Researcher: The target is an amidohydrolase-related domain-containing protein from Blautia sp. OF03-15BH.

Target sequence: MIDTHIHVGDIEEINKAVKKAEYEQYVLLSGSVAPKCVWGNLELLDIKKKAPEKIYTYACFHTTGKGAPEADELLRQVQAYHKVGFDGMKLLFGKPELRKAYGVSLCDECYDPMYDFLEKNNIPVLLHSNDPVEFWDKERIPKWAIGAGYYCDETYPTHEQIREETIGILKKHPKLNLTIAHIFFLSNSDRYDLAEEYLPIALEWTKRMYPDPAEQEKIKEKLLALVEK

Starting minibinder: GLTPLDDIDVDVTYGDGIVRIRIDLSDVDEDSFLFIYVTLYDDDDDGEVEDEYALFVQVDGDTFTLTLPTDDDDVLVEVDVYLYD

Folding the sequences together gives this model.
């Protein structure tokens, strides 16, 4: 259910997404880094106009990509996107390469004005936090991930560090409507210790993502099955 | 849609490792939404793009200012401003 978000980048993919959403609600989000993500944000607004009761849109924002984001600029962007009609925000800060490039914790104070605004206005946030743990292991990372540049060598923050910083967001902003993208994205491997490492985080955010008890229980069952052999 | 705004004054100043861009919005309606595209070019003869920035801005007052990092102290700056409606 939460995995029904679609990244769109041109008019033909937008038209396909609208056709797919004809009978269901659909979360569309810009998934590109700047400057492409700003173009994608504008395209999402046009798509929403075509089916406003079916389509929810999440905007991404642009940073320089070098060093800590500016708190005032982050706040300005989320206010503008909220005012123009976006339903939520997609945050990419938790991608290991972006976390490394920004050089600050995911719960750094530079994010506080943005998070406070999002929390106060009950704006849903979808955060890409971390990558599969095998991306830190030269022996286990898939060839396609190496080709995409996803290998995390010793210069990267550790997988555990990014996880702890993500938890830090929840501690600082306890009413933030935060959804962690890809927390249910499990490795291609049958490694139960990988699933076990994610389990406390996944259970915490399952409560937030699935307020319906029946749905919440289904997700818990899937997570527990992945931890056990 | 996007409508180009062709008569926007832009001031560019350079500092230590930064470029400062000041955009005069005094002739743009308050609360309008703008798409602003900034391209930094290397100042050599091949005109190679060094960086690109895209911003979505709600007009608030008579100016908009941004400061961008640069490794090159003489980059060329192109600013394109569009009204979003």
């Amino acid at each position: 259910m939460i995995d029904t978000h679609i990244h769109v980048g041109d008019i033909e993919e937008i038209n396909k997404a609208v056709k797919k959403a004809e009978y269901e609600q659909y979360v569309l989000l810009s998934g590109s880094v700047a400057p492409k993500c700003v173009w994608g944000n504008l395209e999402l607004l046009d798509i929403k106009k075509k089916a406003p009761e079916k389509i929810y849109t999440y905007a991404c924002f642009h940073t320089t990509g070098k060093g800590a984001p500016e708190a005032d600029e982050l706040l300005r962007q989320v206010q503008a996107y909220h005012k123009v009609g976006f339903d939520g925000m997609k945050l990419l800060f938790g991608k290991p390469e972006l976390r490394k490039a920004y050089g600050v914790s995911l719960c750094d104070e530079c994010y506080d004005p943005m998070y406070d605004f999002l929390e106060k206005n009950n704006i849903p946030v979808l955060l890409h936090s971390n990558d599969p743990v095998e991306f830190w292991d030269k022996e286990r990372i898939p060839k396609w991930a190496i080709g995409a540049g996803y290998y995390c060598d010793e210069t990267y923050p550790t997988h555990e560090q990014i996880r702890e910083e993500t938890i830090g967001i929840l501690k600082k902003h306890p009413k933030l409507n935060l959804t962690i993208a890809h927390i249910f994205f499990l490795s291609n491997s049958d490694r139960y210790d990988l699933a076990e490492e994610y389990l406390p985080i996944a259970l915490e955010w399952t409560k937030r993502m699935y307020p319906d008890p029946a749905e919440q229980e289904k997700i818990k069952e899937k997570l527990l099955a992945l931890v056990e052999k | 849609g996007l409508t180009p705004l062709d008569d926007i004054d832009v001031d560019v100043t350079y500092g230590d490792g930064i470029v400062r861009i000041r955009i005069d919005l005094s002739d743009v309606d308050e609360d309008s939404f703008l798409f602003i595209y900034v391209t930094l070019y290397d100042d050599d003869d091949d005109g190679e793009v060094e960086d690109e920035y895209a911003l979505f801005v709600q007009v608030d007052g008579d100016t908009f200012t941004l400061t961008l990092p640069t490794d090159d102290d003489d980059v060329l700056v192109e600013v394109d401003v569009y009204l979003y409606d």

Modeller: Every structure and binding effect discussed here is computed, not measured.

Researcher: Would you expect the binder substitutions F56V/V57A to destabilise the complex?

Modeller: Yes, it is likely destabilised, so the starting design remains the current lead. Binder F56, on strand 5, rests against target L42, A80, Y81 and V84 and makes a backbone hydrogen bond to R76, which binder V57 only grazes. Valine probably covers this hydrophobic patch less well than a ring, but the variant cannot be placed reliably, so its contacts are unknown.

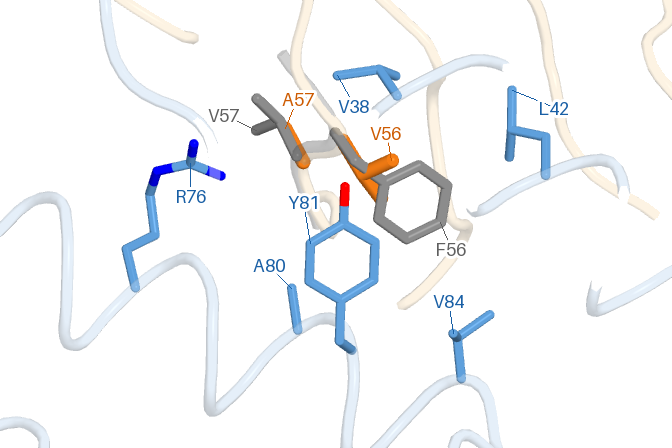
F56V/V57A near target L42, R76, A80, Y81 and V84, with old side chains gray, new ones orange and target residues blue. Dashes in these pictures mark polar contacts in a single prediction; a bond that most other predictions lack is treated as absent in the text.

Researcher: How does Q58H compare with the current lead?

Modeller: Predicted binding improves greatly, making this the current lead. Glutamine only brushes target R76, A80 and K83, whereas histidine settles against A80 and K83, its flat ring plausibly fitting that helical surface better. Binder D31 also gains a salt bridge to target K83, and binder Y84 a hydrogen bond to target D46, though binder F33 leaves target A80.

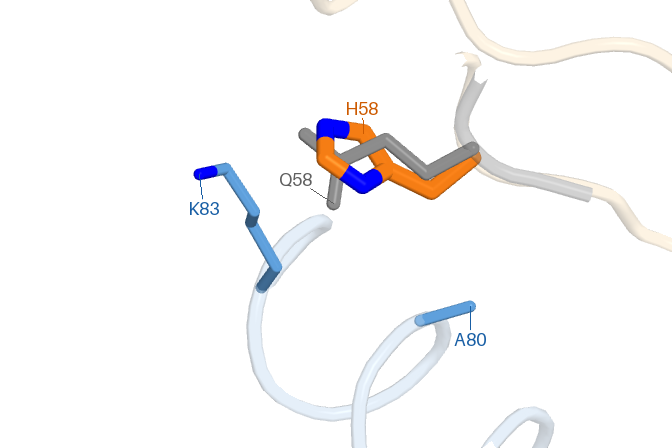
Q58H beside target A80 and K83.

Researcher: Does F64N/P69E outperform the current lead?

Modeller: No, it is predicted to underperform and is dropped. On strand 6, binder F64 lies against target R76, and binder P69 against target loop residues T64 and K66. Neither polar replacement holds a lasting contact, and salt bridges to target K83 and K66 disappear. Lost packing at either position could explain the decline.

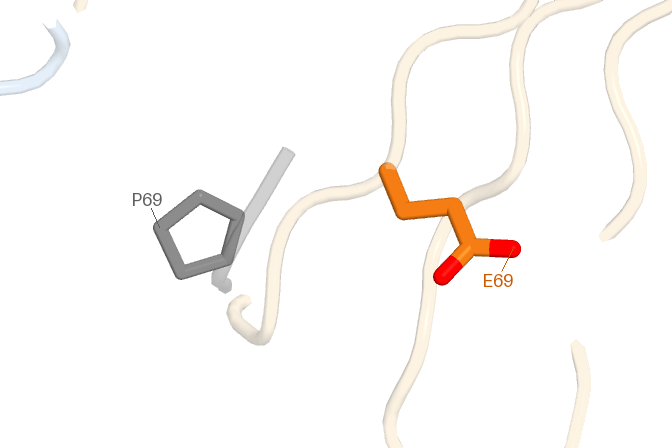
P69E, with the old binder overlaid on the new pose and no target residue near enough to draw.

Researcher: Is the F33M/V57L design a stronger binder?

Modeller: No, it is modelled as weaker, and the current lead stays. Binder M33 keeps phenylalanine's contacts with target K83 and V84 and adds A80, while binder L57 sits more fully on target R76. However, contacts shift elsewhere: binder F56 trades target A80 for L45, and the salt bridge to target K66 goes. These mixed changes offer no clear cause.

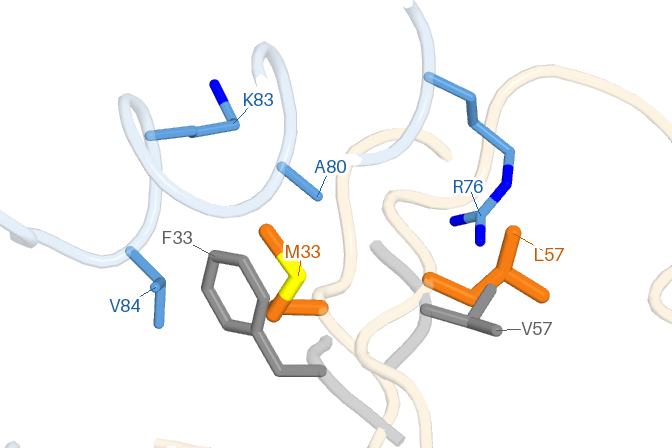
F33M/V57L with target R76, A80, K83 and V84.

Researcher: Can A54K/D85W be regarded as beneficial?

Modeller: No, the pair is predicted to be highly detrimental and is discarded. Binder A54 nestles against target V38, with a backbone hydrogen bond to H62; lysine loses both and meets target W39 instead. Binder W85 merely skims target K49, losing the backbone hydrogen bond that aspartate makes, and binder Y84 loses its bond to target D46. Either larger side chain may disturb the fit.

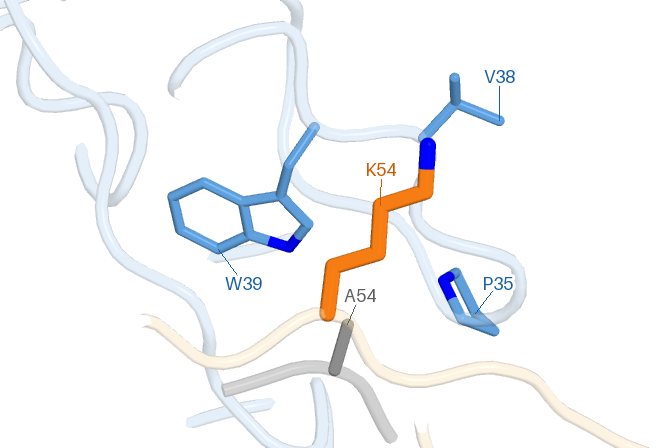
A54K near target P35, V38 and W39.

Researcher: Is F56L/L68M deleterious to binding?

Modeller: Yes, it is expected to be, so neither substitution is kept. Binder L56 retains target Y81, V84 and the backbone bond to R76, but loses L42 and A80. Binder M68 gives up leucine's faint contact with target T64. Leucine at 56 may be too small to span the patch, although this design does not isolate it.

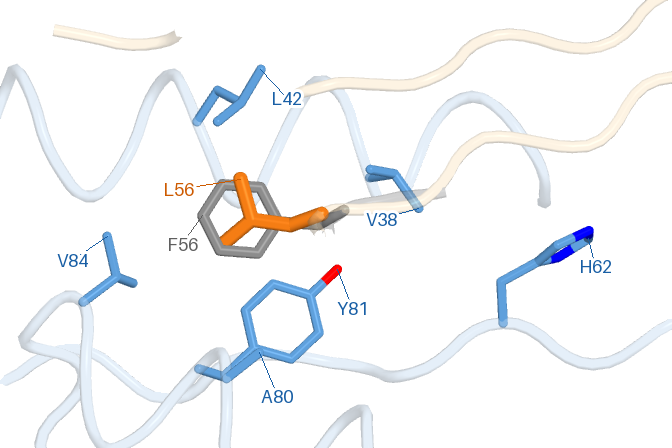
F56L among target L42, A80, Y81 and V84.

Researcher: Would you expect Y37K/D51M to destabilise the complex?

Modeller: No, the complex is likely stabilised, and both substitutions join Q58H in the current lead. Binder K37 loses tyrosine's packing against target P35 and W39. Binder M51 exchanges aspartate's salt bridge to target K66 for packing against T64, and binder Y53 gains target T63. Closer packing along this target loop may outweigh the losses, since exposed salt bridges often contribute little.

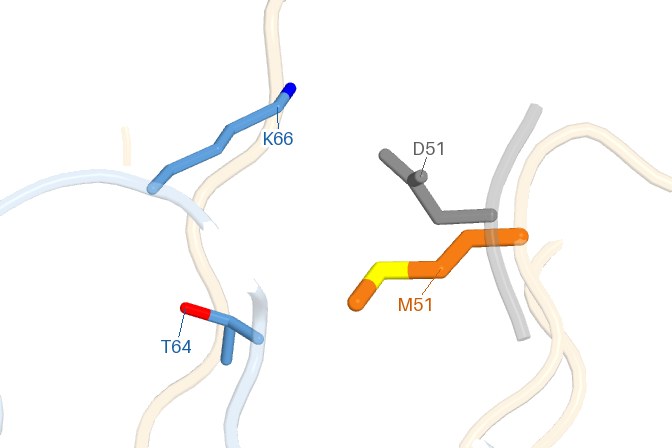
D51M beside target T64 and K66.

Researcher: What is the expected outcome of D71E?

Modeller: Binding is likely comparable, so the current lead stands. This binder loop residue keeps its negative charge and, at either length, only grazes target K66.

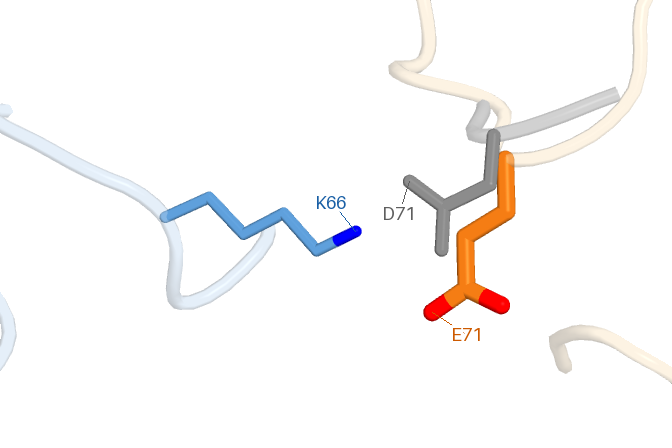
D71E near target K66.

Researcher: Is it fair to say that F35A/T67K outperforms the current lead?

Modeller: Yes, it is predicted to bind better, and both substitutions carry forward. On strand 4, binder F35 contacts target V38, W39 and L42; alanine keeps only W39. Binder position 67 has no persistent contact either way. New hydrogen bonds link binder Y53 to target H62 and, through the backbone, binder F56 to target H62 and binder G1 to target D46. Removing the ring may let the binder settle differently, but neither substitution can take sole credit.

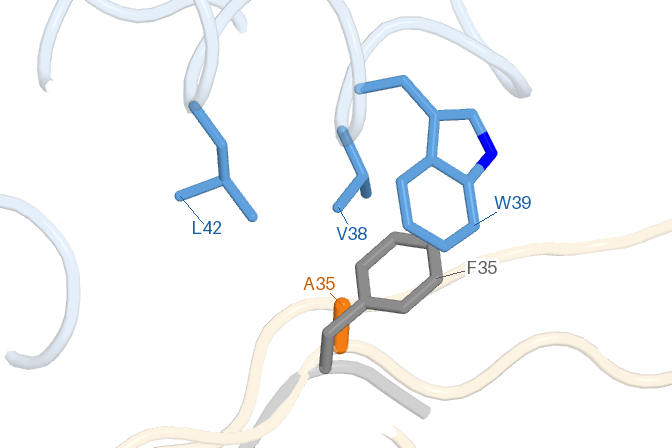
F35A with target V38, W39 and L42.

Researcher: Does G1S/F64L make a stronger binder?

Modeller: No, computed binding is weaker, so it is set aside. Binder S1 loses glycine's backbone bond to target D46, and binder L64 hardly reaches target R76, where the ring rests. Binder Y84 also loses packing with target D46 and a hydrogen bond to K49. Loosening at either site may be responsible.

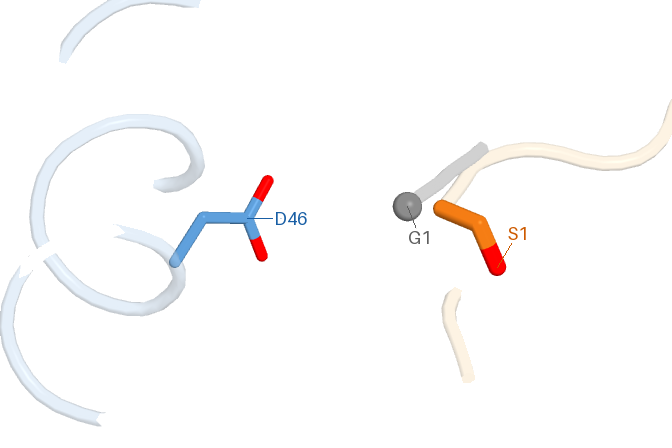
G1S beside target D46.

Researcher: Is A35E/F64S beneficial for engaging the target?

Modeller: No, it is modelled as severely detrimental and is not kept. Binder E35 gives up alanine's contact with target W39 and lies near target E43, where like charges probably repel. Binder S64 lets go of target R76. The binder shifts, and although new contacts form, including a salt bridge from its K37 to target E43, its Y53 loses target H62, T63 and T64.

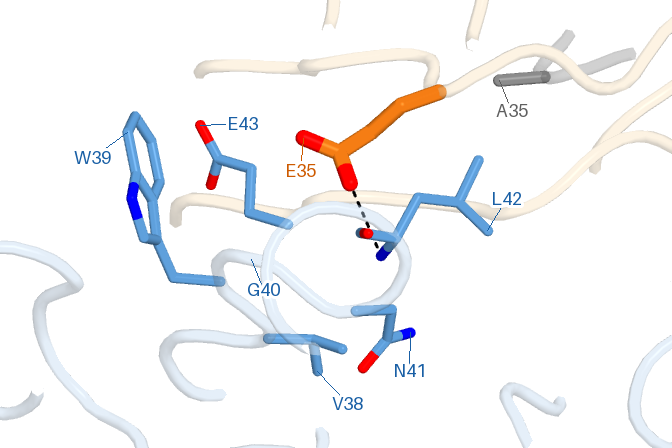
A35E near target V38, W39, L42 and E43.

Researcher: Does E50A harm binding?

Modeller: No, it is predicted to be neutral, leaving the current lead in place. Neither glutamate nor alanine at this binder position engages the target consistently.

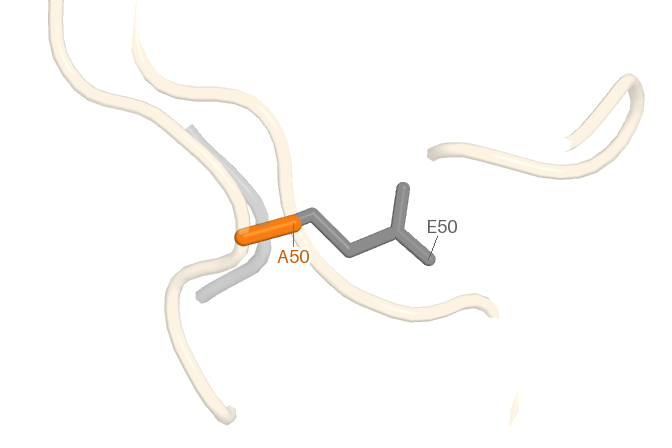
E50A, with no target residue close enough to show.

Researcher: Would V57I destabilise the complex?

Modeller: No, stability likely stays the same, and valine is retained. Binder V57 brushes target R76, and isoleucine adds only a glancing contact with target A80, apparently too little to matter.

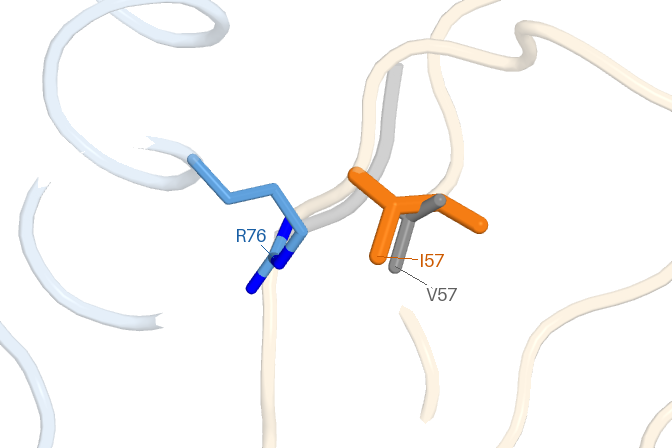
V57I beside target R76.

Researcher: How does L2Y/F64H fare against the current lead?

Modeller: Expected binding is similar, so the pair is not adopted. Binder Y2 lies against target W39 as leucine does, and binder H64 preserves the packing with target R76. This suggests that another flat ring can serve beside that arginine.

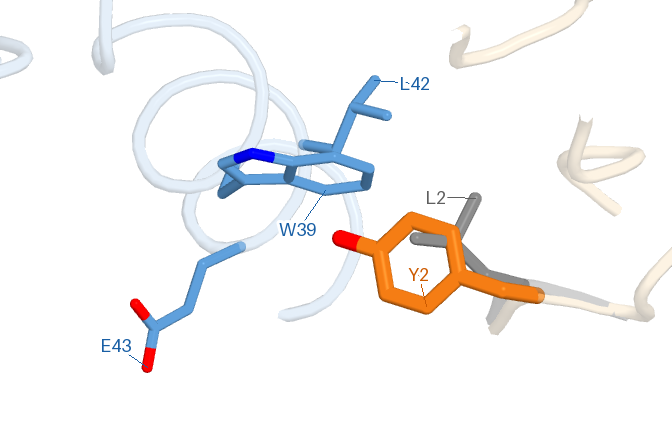
L2Y near target W39, L42 and E43.

Researcher: Does F33W/F64V outperform the current lead?

Modeller: No, it underperforms in the predictions and is dropped. Binder W33 adds target A80 to K83 and V84, but binder V64 loses target R76. Binder Y53 and F56 lose their hydrogen bonds to target H62, and F56 also leaves target A80. The added contacts seemingly cannot offset these losses.

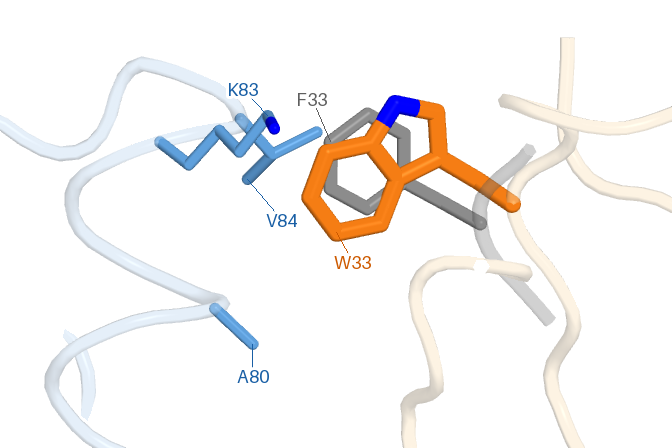
F33W with target A80, K83 and V84.

Researcher: Is F33H/A35S a stronger binder?

Modeller: No, it is predicted to be much weaker, and the current lead holds. Binder H33 keeps target V84 but loses K83. Binder S35 only skims target V38, W39 and L42, whereas alanine sits against W39, and binder Y53 loses its bond to target H62. More polar side chains may suit these largely nonpolar contacts poorly.

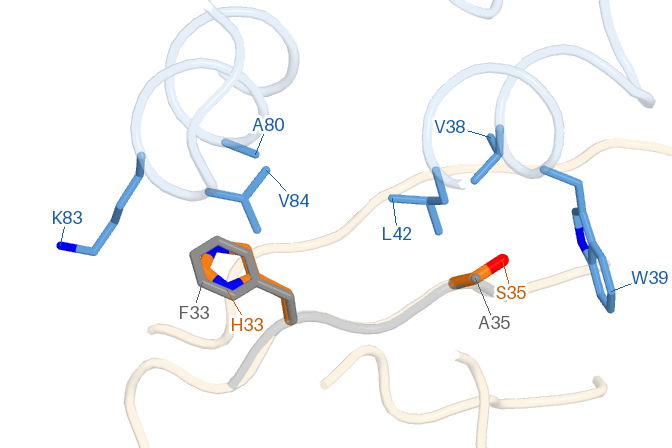
F33H/A35S near target V38, W39, L42, K83 and V84.

Researcher: Which design is best overall?

Modeller: The one carrying F35A/Y37K/D51M/Q58H/T67K. It is predicted to bind far better than the start, with a confidently modelled interface.

Final sequence: GLTPLDDIDVDVTYGDGIVRIRIDLSDVDEDSFLAIKVTLYDDDDDGEVEMEYALFVHVDGDTFTLKLPTDDDDVLVEVDVYLYD

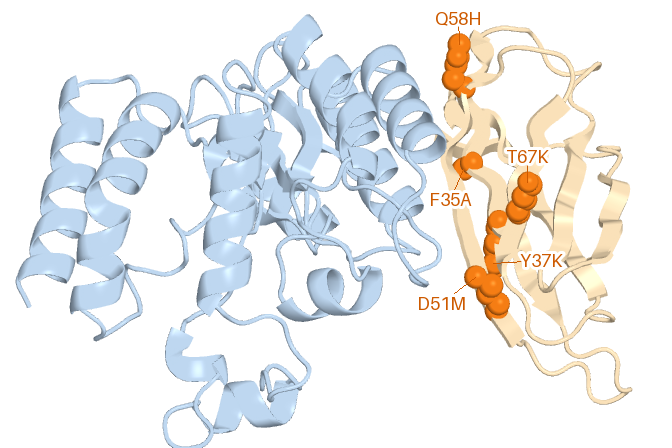
The final complex, with the target pale blue, the binder pale orange and side chains that differ from the start as orange spheres.

Researcher: What does this target want from a binder?

Modeller: The predictions favor rings against its helices. Binder F56 spans target L42, A80, Y81 and V84; binder F33 covers target K83 and V84; and binder H58, the only gain isolated to one substitution, meets target A80 and K83. Binder position 64 appears to suit phenylalanine or histidine against target R76. Tyrosines combine packing with hydrogen bonds: binder Y53 along target H62 to T64, and binder Y84 around target L42, D46 and K49.

They also favor small binder residues at G1, A35 and A54, facing target D46, W39 and V38 respectively, and binder P69 against target T64 and K66. Binder L2, K37 and Y82 complete the packing around target W39, while the substitutions tried alone at binder positions 50, 57 and 71 matter little.

They disfavor shrinking binder F56, removing the ring at 64, replacing F33, or putting polar or charged side chains at 35 or 54, particularly an acid near target E43. Each of those cautions comes from paired substitutions, so individual blame remains an inference.